Student: Which surface of the target does this binder cover?

Tutor: A mostly helical face of a bacterial UPF0033 domain-containing protein, where hydrophobic side chains lie among charged ones. The binder is an antibody Fv. All the structures and outcomes we discuss come from computation, and none from experiment.

Student: Here is the target sequence: MDIRAHVCPMTWVRVKLALERVDSGALLEVLLRGDEPLRNIPRSAAGEGHELVSSGPGHADGEHRLVLRKKR

And here is the starting design: VH: QVQLVQSGAEVKKPGSSVKVSCKASGGTLSDYLLHWVRQAPGQGLEWMGEIYPKYGATDYNQRFKGRVTITADESTSTAYMELSSLRSEDTAVYYCARGNEETGVLAFEIWGQGTLVTVSS VL: DIVMTQTPLSLSVTPGQPASISCRSSQSLLNGIGKNELHWYLQKPGQSPQLLIYEASNRASGVPDRFSGSGSGTDFTLKISRVEAEDVGVYYCMQSFQLPETFGQGTKLEIK

A model of the two together, with the target as the first chain:
Amino acid sequence: MDIRAHVCPMTWVRVKLALERVDSGALLEVLLRGDEPLRNIPRSAAGEGHELVSSGPGHADGEHRLVLRKKR
Amino acid sequence: QVQLVQSGAEVKKPGSSVKVSCKASGGTLSDYLLHWVRQAPGQGLEWMGEIYPKYGATDYNQRFKGRVTITADESTSTAYMELSSLRSEDTAVYYCARGNEETGVLAFEIWGQGTLVTVSS
Amino acid sequence: DIVMTQTPLSLSVTPGQPASISCRSSQSLLNGIGKNELHWYLQKPGQSPQLLIYEASNRASGVPDRFSGSGSGTDFTLKISRVEAEDVGVYYCMQSFQLPETFGQGTKLEIK
Repeated sequence: MDIRAHVCPMTWVRVKLALERVDSGALLEVLLRGDEPLRNIPRSAAGEGHELVSSGPGHADGEHRLVLRKKR
Repeated sequence: QVQLVQSGAEVKKPGSSVKVSCKASGGTLSDYLLHWVRQAPGQGLEWMGEIYPKYGATDYNQRFKGRVTITADESTSTAYMELSSLRSEDTAVYYCARGNEETGVLAFEIWGQGTLVTVSS
Repeated sequence: DIVMTQTPLSLSVTPGQPASISCRSSQSLLNGIGKNELHWYLQKPGQSPQLLIYEASNRASGVPDRFSGSGSGTDFTLKISRVEAEDVGVYYCMQSFQLPETFGQGTKLEIK
């Protein structure tokens, strides 16, 4: 999913709602922009029991790609 | 059953503002995206913006160039859409809408009855 | 903005006959979790829109099984297997893949 057009706290809201739409243990890929969502999304996801599986660079400078796993 | 009940019709002059309310009855607005959609007479549907009331997080359609402000009051289960610098082209029926657990938060399952706003010059 | 194009814009159907409405998006609506972010609404005369189909093919609660949705990516179809008088109104497709969320122009269904 792509949240580059959003700013916090809507960035986390979009990810949270997407995680609600997938099965337990499923993977969600997130494309984001900026340091604030890069820090907040893994922290917020962990707070709800989800797992950060991977983190890496996105398509351009300042962009990042995360992979989350929905809690069991 | 959750219902969205909107405030009544309004007649406004160009250059003024309007604030439309949307109250959830038989349920809550928390944990759901609430959307505002408008429909000019004889026209299609246009998405205006959204709010997640729990966090006060909003997104807006850039076509309104900052004229739209969406707010919510969790204590009363009521959301508000304010449209400023009104023009005659803003004459429309304004709807609030939200999703549900079965359909997800991005499909608009529950709609308010609509609020007619007439901007007369 | 994602442009949503509906065809036909108007449809006149004999009661009991099938109807088919097409919706095409200017880009793919298939998200990274394998769901199409495409939804169908019916607006009956004088009423608010009501959800018929979500995520391309799922019927909303209370929607009769004569309504079905299909398609993926950029091409989507709403079918009514047997049109009834209560099906009269304007049908809209909507995408939720990218902001701003956008609707098709609408397809007016009439009984002839």

How do they meet?

Tutor: H: and L: mark the binder's heavy and light chains, and target residues have no prefix. Numbering runs sequentially along each chain. H:Leu33, H:Tyr52, H:Tyr55 and H:Ala57 cover a patch made of Pro9, Met10, Trp12, Val13 and Leu17. H:Glu50 forms a salt bridge with Arg14, while L:Glu37 and L:Glu55 pair with Arg21. H:Asp59 and L:Leu99 meet His6, and L:Ile33 rests on Val22. Each round compares one substitution with the reference, the best design so far.

Student: Is H:T58R an improvement over the starting design?

Tutor: No, it's predicted to be on par, so the reference stays. Threonine and arginine both only graze Met10 from this CDR-H2 position. H:Tyr55 gains a hydrogen bond to Trp12, without evident benefit.

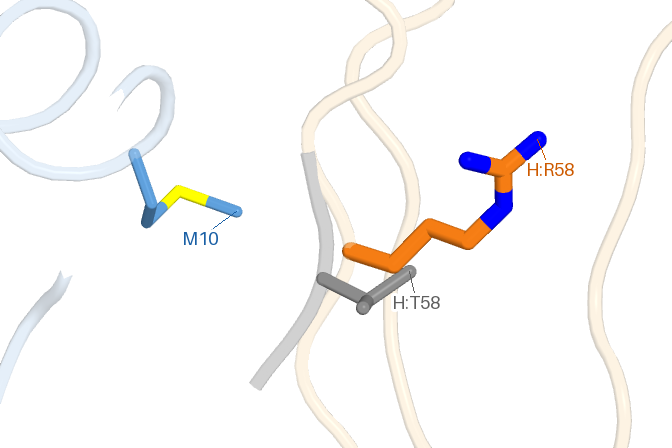
H:T58R beside Met10, with the old side chain in gray, the new one in orange and the target in blue. Only one of the repeated predictions is pictured each time, with dashes for its possible hydrogen bonds; the description keeps to bonds found in a majority of the models.

Student: Should L:E55W go into affinity maturation?

Tutor: No; it seems to undermine predicted binding. The CDR-L2 glutamate pairs with Arg21, and tryptophan has no charge to offer in its place. That is a likely cause, though the variant cannot be placed reliably on the target.

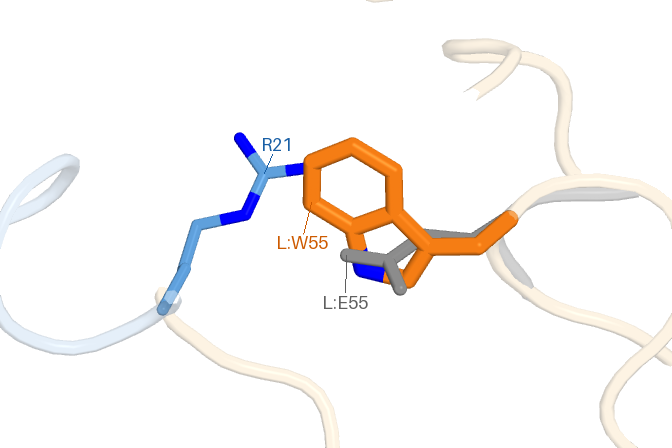
L:E55W near Arg21, with the variant laid onto the earlier design's pose.

Student: What happens to binding with H:T103K?

Tutor: It is predicted to go up, and this variant becomes the reference. The CDR-H3 threonine has no lasting contact, whereas lysine brushes Glu20 and Arg21. Attraction to Glu20 may help. Elsewhere, H:Glu50 settles against Met10, and L:Lys35 comes close to the similarly charged Arg21.

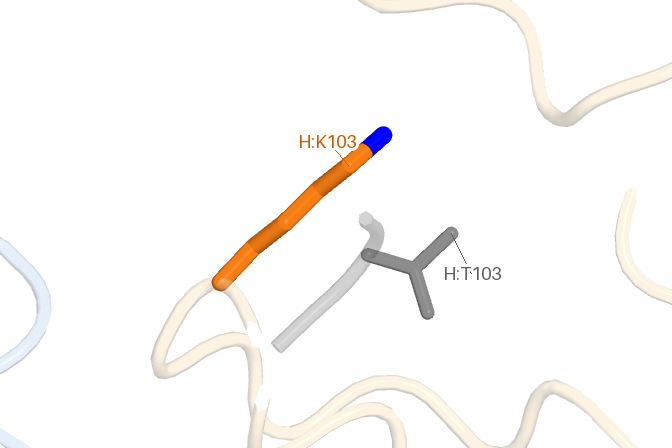
H:T103K, with the old binder laid onto the new pose and no target residue close enough to draw.

Student: Does L:E55Y do anything to binding at all?

Tutor: Yes, it greatly weakens predicted binding. Tyrosine cannot reproduce the salt bridge to Arg21, and no trustworthy pose emerges. With two different aromatics faring poorly, the negative charge seems to be what matters.

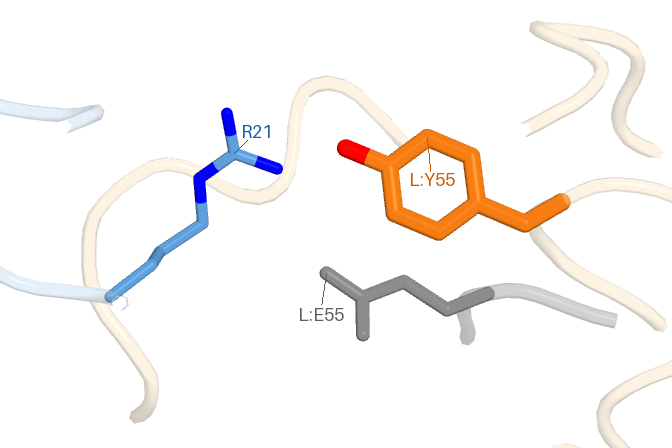
L:E55Y shown with Arg21.

Student: Say we engineer H:G104F into the binder. Gain, loss, or no real change?

Tutor: A large predicted loss. This CDR-H3 glycine lightly touches Leu17, Glu20 and Arg21. The variant's pose is uncertain, but a loop passing so near the helix may have no room for a phenyl ring.

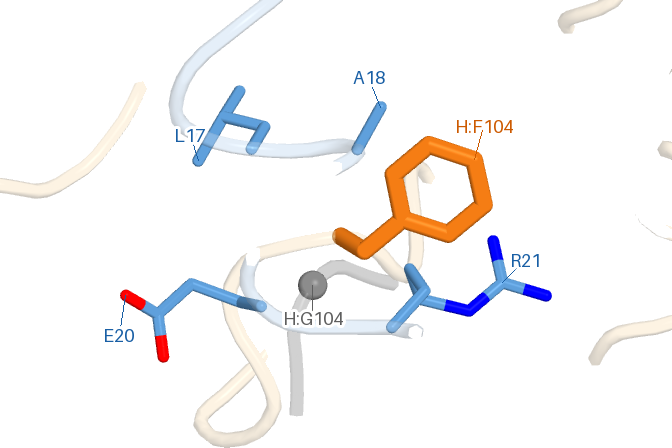
H:G104F laid onto the earlier design's pose, with Leu17, Ala18, Glu20 and Arg21.

Student: Does H:L106N improve on the reference?

Tutor: No, it's computed to be level, and leucine stays. Leucine skims Arg14 and Leu17 from CDR-H3, while asparagine skims only Arg14. Such a faint hydrophobic contact apparently contributes little.

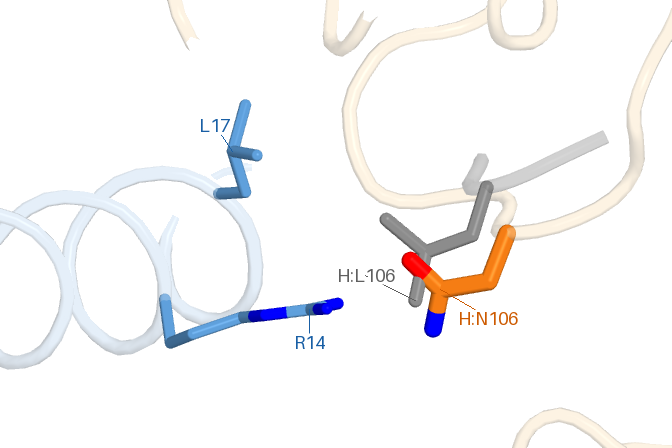
H:L106N shown with Arg14 and Leu17.

Student: Should H:Y52N be carried forward?

Tutor: No; it seems to undermine modelled binding severely. The CDR-H2 tyrosine lies against Val13, and with asparagine there is no dependable pose. A short polar amide is probably a poor substitute for a broad ring covering a hydrophobic side chain.

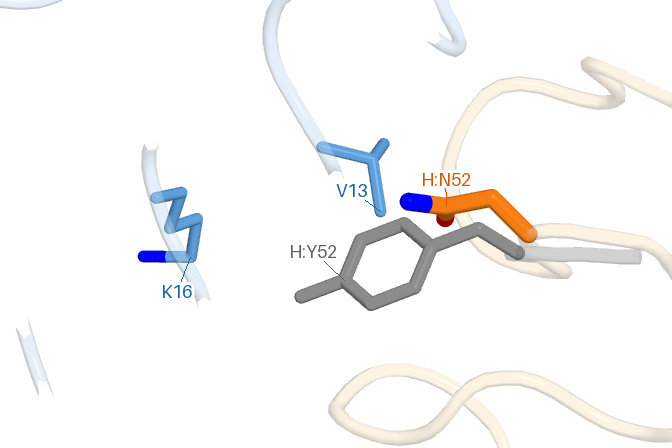
H:Y52N laid onto the earlier design's pose, with Val13 and Lys16.

Student: What happens to binding with H:L33Q?

Tutor: It is expected to fall sharply. This CDR-H1 leucine nestles against Met10 and Leu17. Where the variant sits is unclear, but glutamine would bring a polar group into a greasy spot, shedding water with little to gain in return.

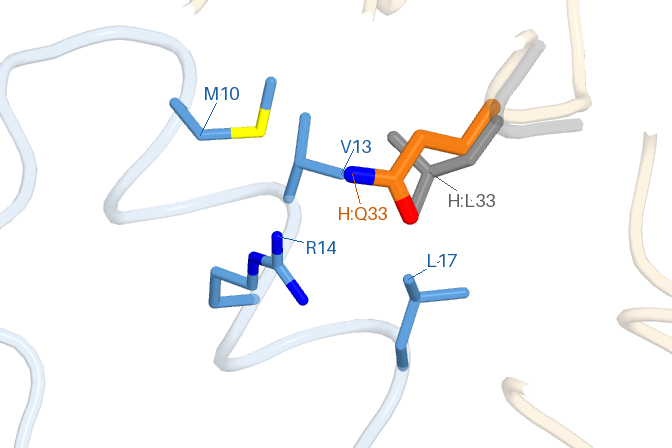
H:L33Q laid onto the earlier design's pose, with Met10, Val13, Arg14 and Leu17.

Student: Does H:D59H affect binding?

Tutor: Yes, it is predicted to weaken it greatly. The CDR-H2 aspartate hydrogen-bonds to His6 and leans on Met10. Histidine is larger and lacks the negative charge, and either difference could hurt. Without a reliable pose, we cannot separate them.

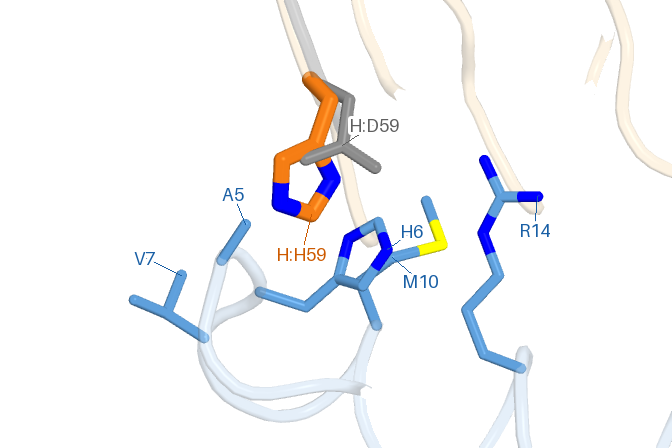
H:D59H laid onto the earlier design's pose, with target residues including His6, Met10 and Arg14.

Student: Suppose we put in H:Y55S. Gain, loss, or no real change?

Tutor: A predicted loss. This CDR-H2 tyrosine spans Pro9, Trp12 and Val13. Serine keeps a hydroxyl but is presumably too small to cover that surface, and the variant's placement is unresolved.

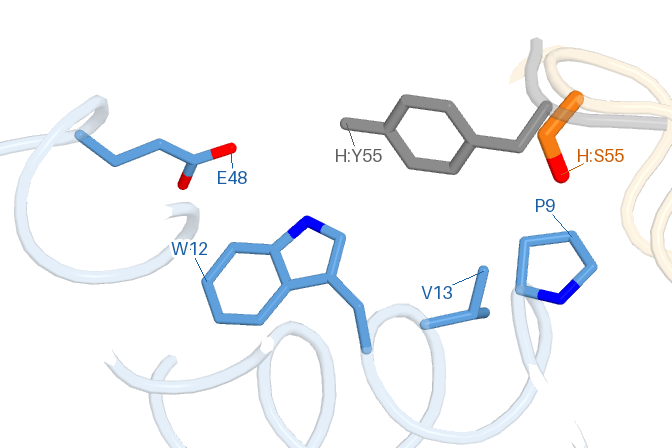
H:Y55S shown with Pro9, Trp12, Val13 and Glu48.

Student: Is H:L33I an improvement?

Tutor: No, it's a predicted step backward, though a smaller one than glutamine. No firm pose shows whether isoleucine keeps leucine's contacts with Met10 and Leu17. It is similarly hydrophobic but branches nearer the backbone, so shape seems to count here too.

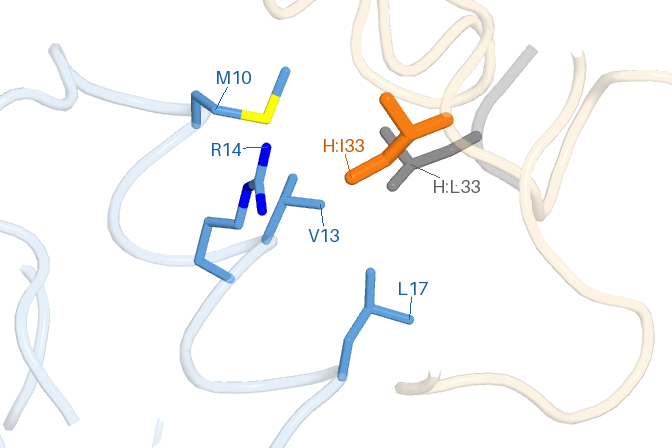
H:L33I shown with Met10, Val13, Arg14 and Leu17.

Student: Should H:V105S go into affinity maturation?

Tutor: It's optional; predicted binding seems unaffected, and the reference keeps valine. Its glancing contact with Arg21 from CDR-H3 disappears with serine. The close approach of L:Lys35 to Arg21 also goes, so small effects may cancel.

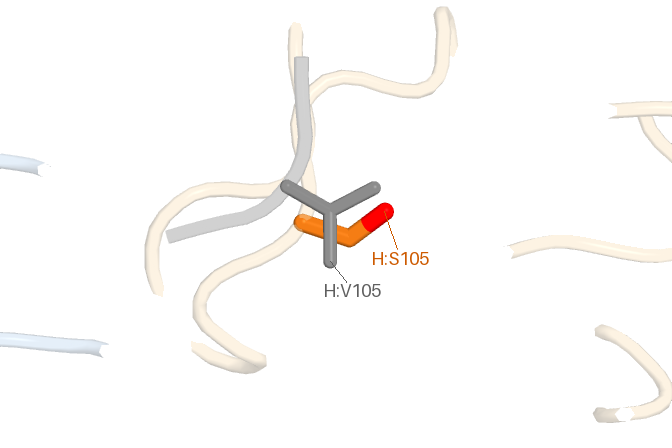
H:V105S, with no target residue near enough to draw.

Student: What happens to binding with L:K35Y?

Tutor: It likely goes up, according to the prediction, and the substitution joins H:T103K in the reference. The CDR-L1 lysine holds a positive charge beside Arg21. Tyrosine instead lies against that arginine and hydrogen-bonds to its backbone, plausibly replacing repulsion with attraction.

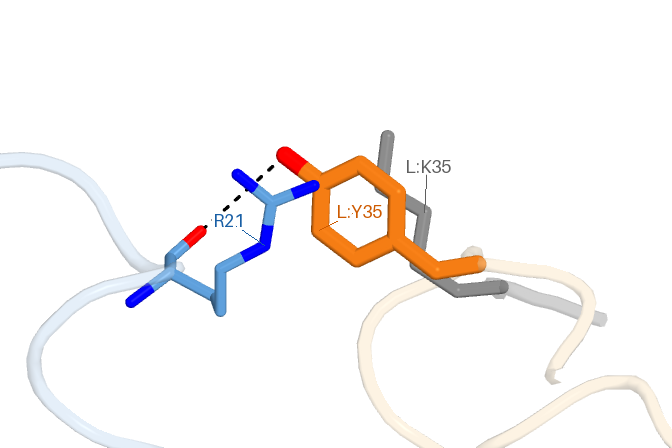
L:K35Y shown with Arg21.

Student: Does L:G32S do anything to binding?

Tutor: Yes, it strengthens computed binding and enters the reference. Glycine makes no stable contact from this CDR-L1 position, while serine hydrogen-bonds to the backbone of Met1. Next door, L:Ile33 gains packing against Ala18 and Leu28, so the benefit may come partly from a better-seated loop.

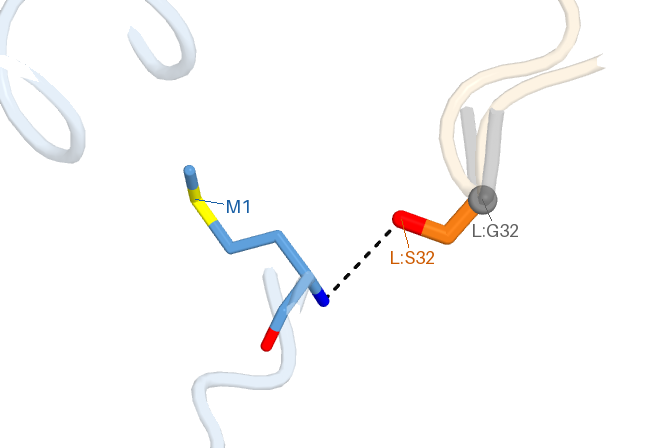
L:G32S shown with Met1.

Student: Say we introduce H:L34I. Gain, loss, or no real change?

Tutor: No real change is predicted, so leucine remains. Neither side chain keeps in touch with the target from this CDR-H1 position, which probably explains why the same swap matters at H:Leu33 and not here.

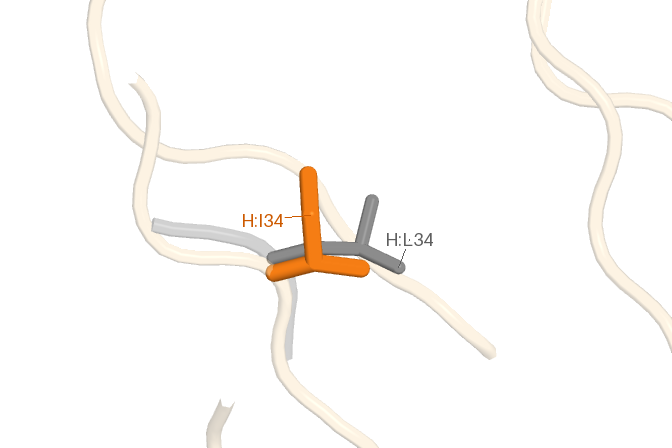
H:L34I, with no target residue close enough to show.

Student: Is H:E50Y an improvement over the reference?

Tutor: No, it's a big step backward in predicted binding. The CDR-H2 glutamate forms a salt bridge with Arg14 and touches Met10. Tyrosine merely rests against Arg14, and the binder shifts. H:Leu33 loses Met10, and H:Tyr55 loses Pro9 and Val13.

Student: Does the shift create any contacts?

Tutor: H:Tyr52 meets Lys16, H:Tyr55 hydrogen-bonds to Glu48, and the backbone of H:Gly104 hydrogen-bonds to Arg21. These evidently don't compensate, suggesting that the salt bridge helps hold the binder over the hydrophobic patch.

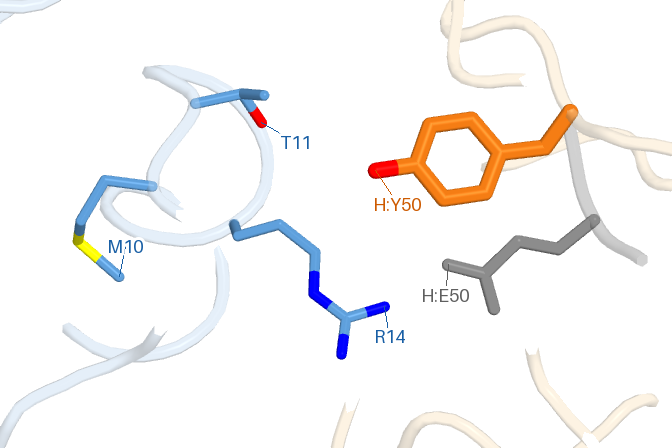
H:E50Y shown with Met10, Thr11 and Arg14.

Student: Should H:Y55I be carried forward?

Tutor: No; it seems to reduce predicted binding. Isoleucine keeps Pro9 and Val13 but misses Trp12. Farther away, Arg21 loses a salt bridge with H:Glu102 and packing with H:Val105, both present in the current reference. Together with the serine round, this suggests that tyrosine's reach matters.

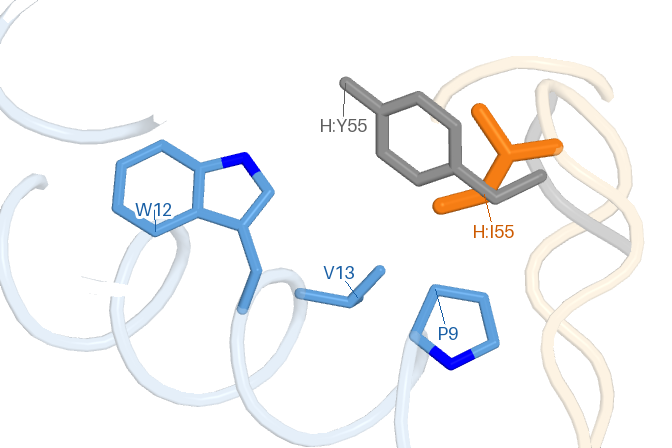
H:Y55I shown with Pro9, Trp12 and Val13.

Student: What happens to binding with L:L99T?

Tutor: It is expected to rise, making this variant the reference. The CDR-L3 leucine presses against His6, whereas threonine only brushes His6 and Arg14. H:Tyr55 gains a hydrogen bond to Trp12, but packing is lost between H:Asp59 and Met10 and between H:Val105 and Arg21. The contacts don't readily explain the gain, especially as that same hydrogen bond brings no clear benefit with H:T58R.

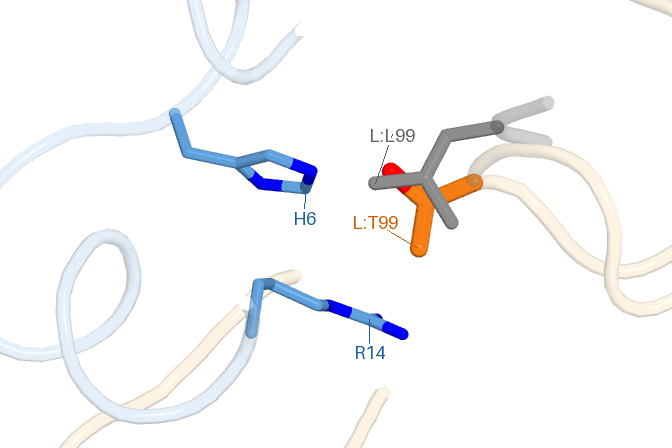
L:L99T shown with His6 and Arg14.

Student: Which design is best overall?

Tutor: The one carrying H:T103K/L:G32S/L:K35Y/L:L99T. It is predicted to bind far better than the start, and its interface is modelled with confidence. Its sequence is: VH: QVQLVQSGAEVKKPGSSVKVSCKASGGTLSDYLLHWVRQAPGQGLEWMGEIYPKYGATDYNQRFKGRVTITADESTSTAYMELSSLRSEDTAVYYCARGNEEKGVLAFEIWGQGTLVTVSS VL: DIVMTQTPLSLSVTPGQPASISCRSSQSLLNSIGYNELHWYLQKPGQSPQLLIYEASNRASGVPDRFSGSGSGTDFTLKISRVEAEDVGVYYCMQSFQTPETFGQGTKLEIK

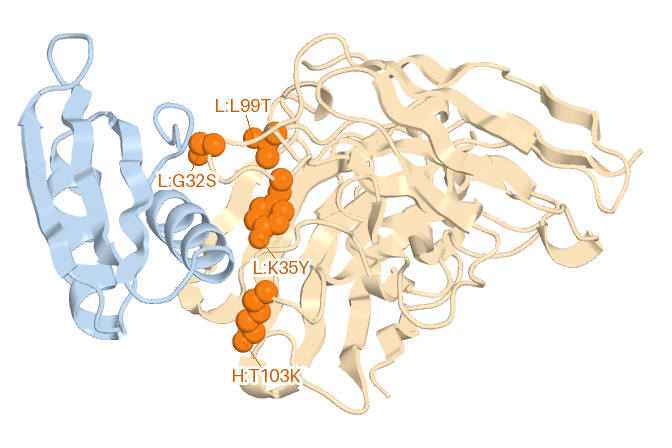
The whole final complex, with the target in pale blue, the binder in pale orange and the side chains that differ from the start as orange spheres.

Student: So what does this target want from a binder?

Tutor: The predictions favor a closely fitted hydrophobic center: leucine at H:33 against Met10 and Leu17, tyrosine at H:52 over Val13, and tyrosine at H:55 across Pro9, Trp12 and Val13. They also favor acidic partners for the arginines, with H:Glu50 at Arg14 and L:Glu55 at Arg21. H:Ala57, H:Glu102 and L:Ile33 make contacts too, though no round tests them.

Around that center, they favor lysine at H:103 beside Glu20, tyrosine at L:35 against Arg21, and small polar side chains, serine at L:32 and threonine at L:99. The hydrogen bonds first seen for L:Ser32 and L:Tyr35 are not evident in the final complex, so they are uncertain explanations.

The predictions argue against replacing H:Glu50, H:Asp59 or L:Glu55 with rings, shrinking the two CDR-H2 tyrosines, making H:Leu33 polar or differently branched, adding bulk at H:Gly104, and leaving a positive charge at L:35 next to Arg21.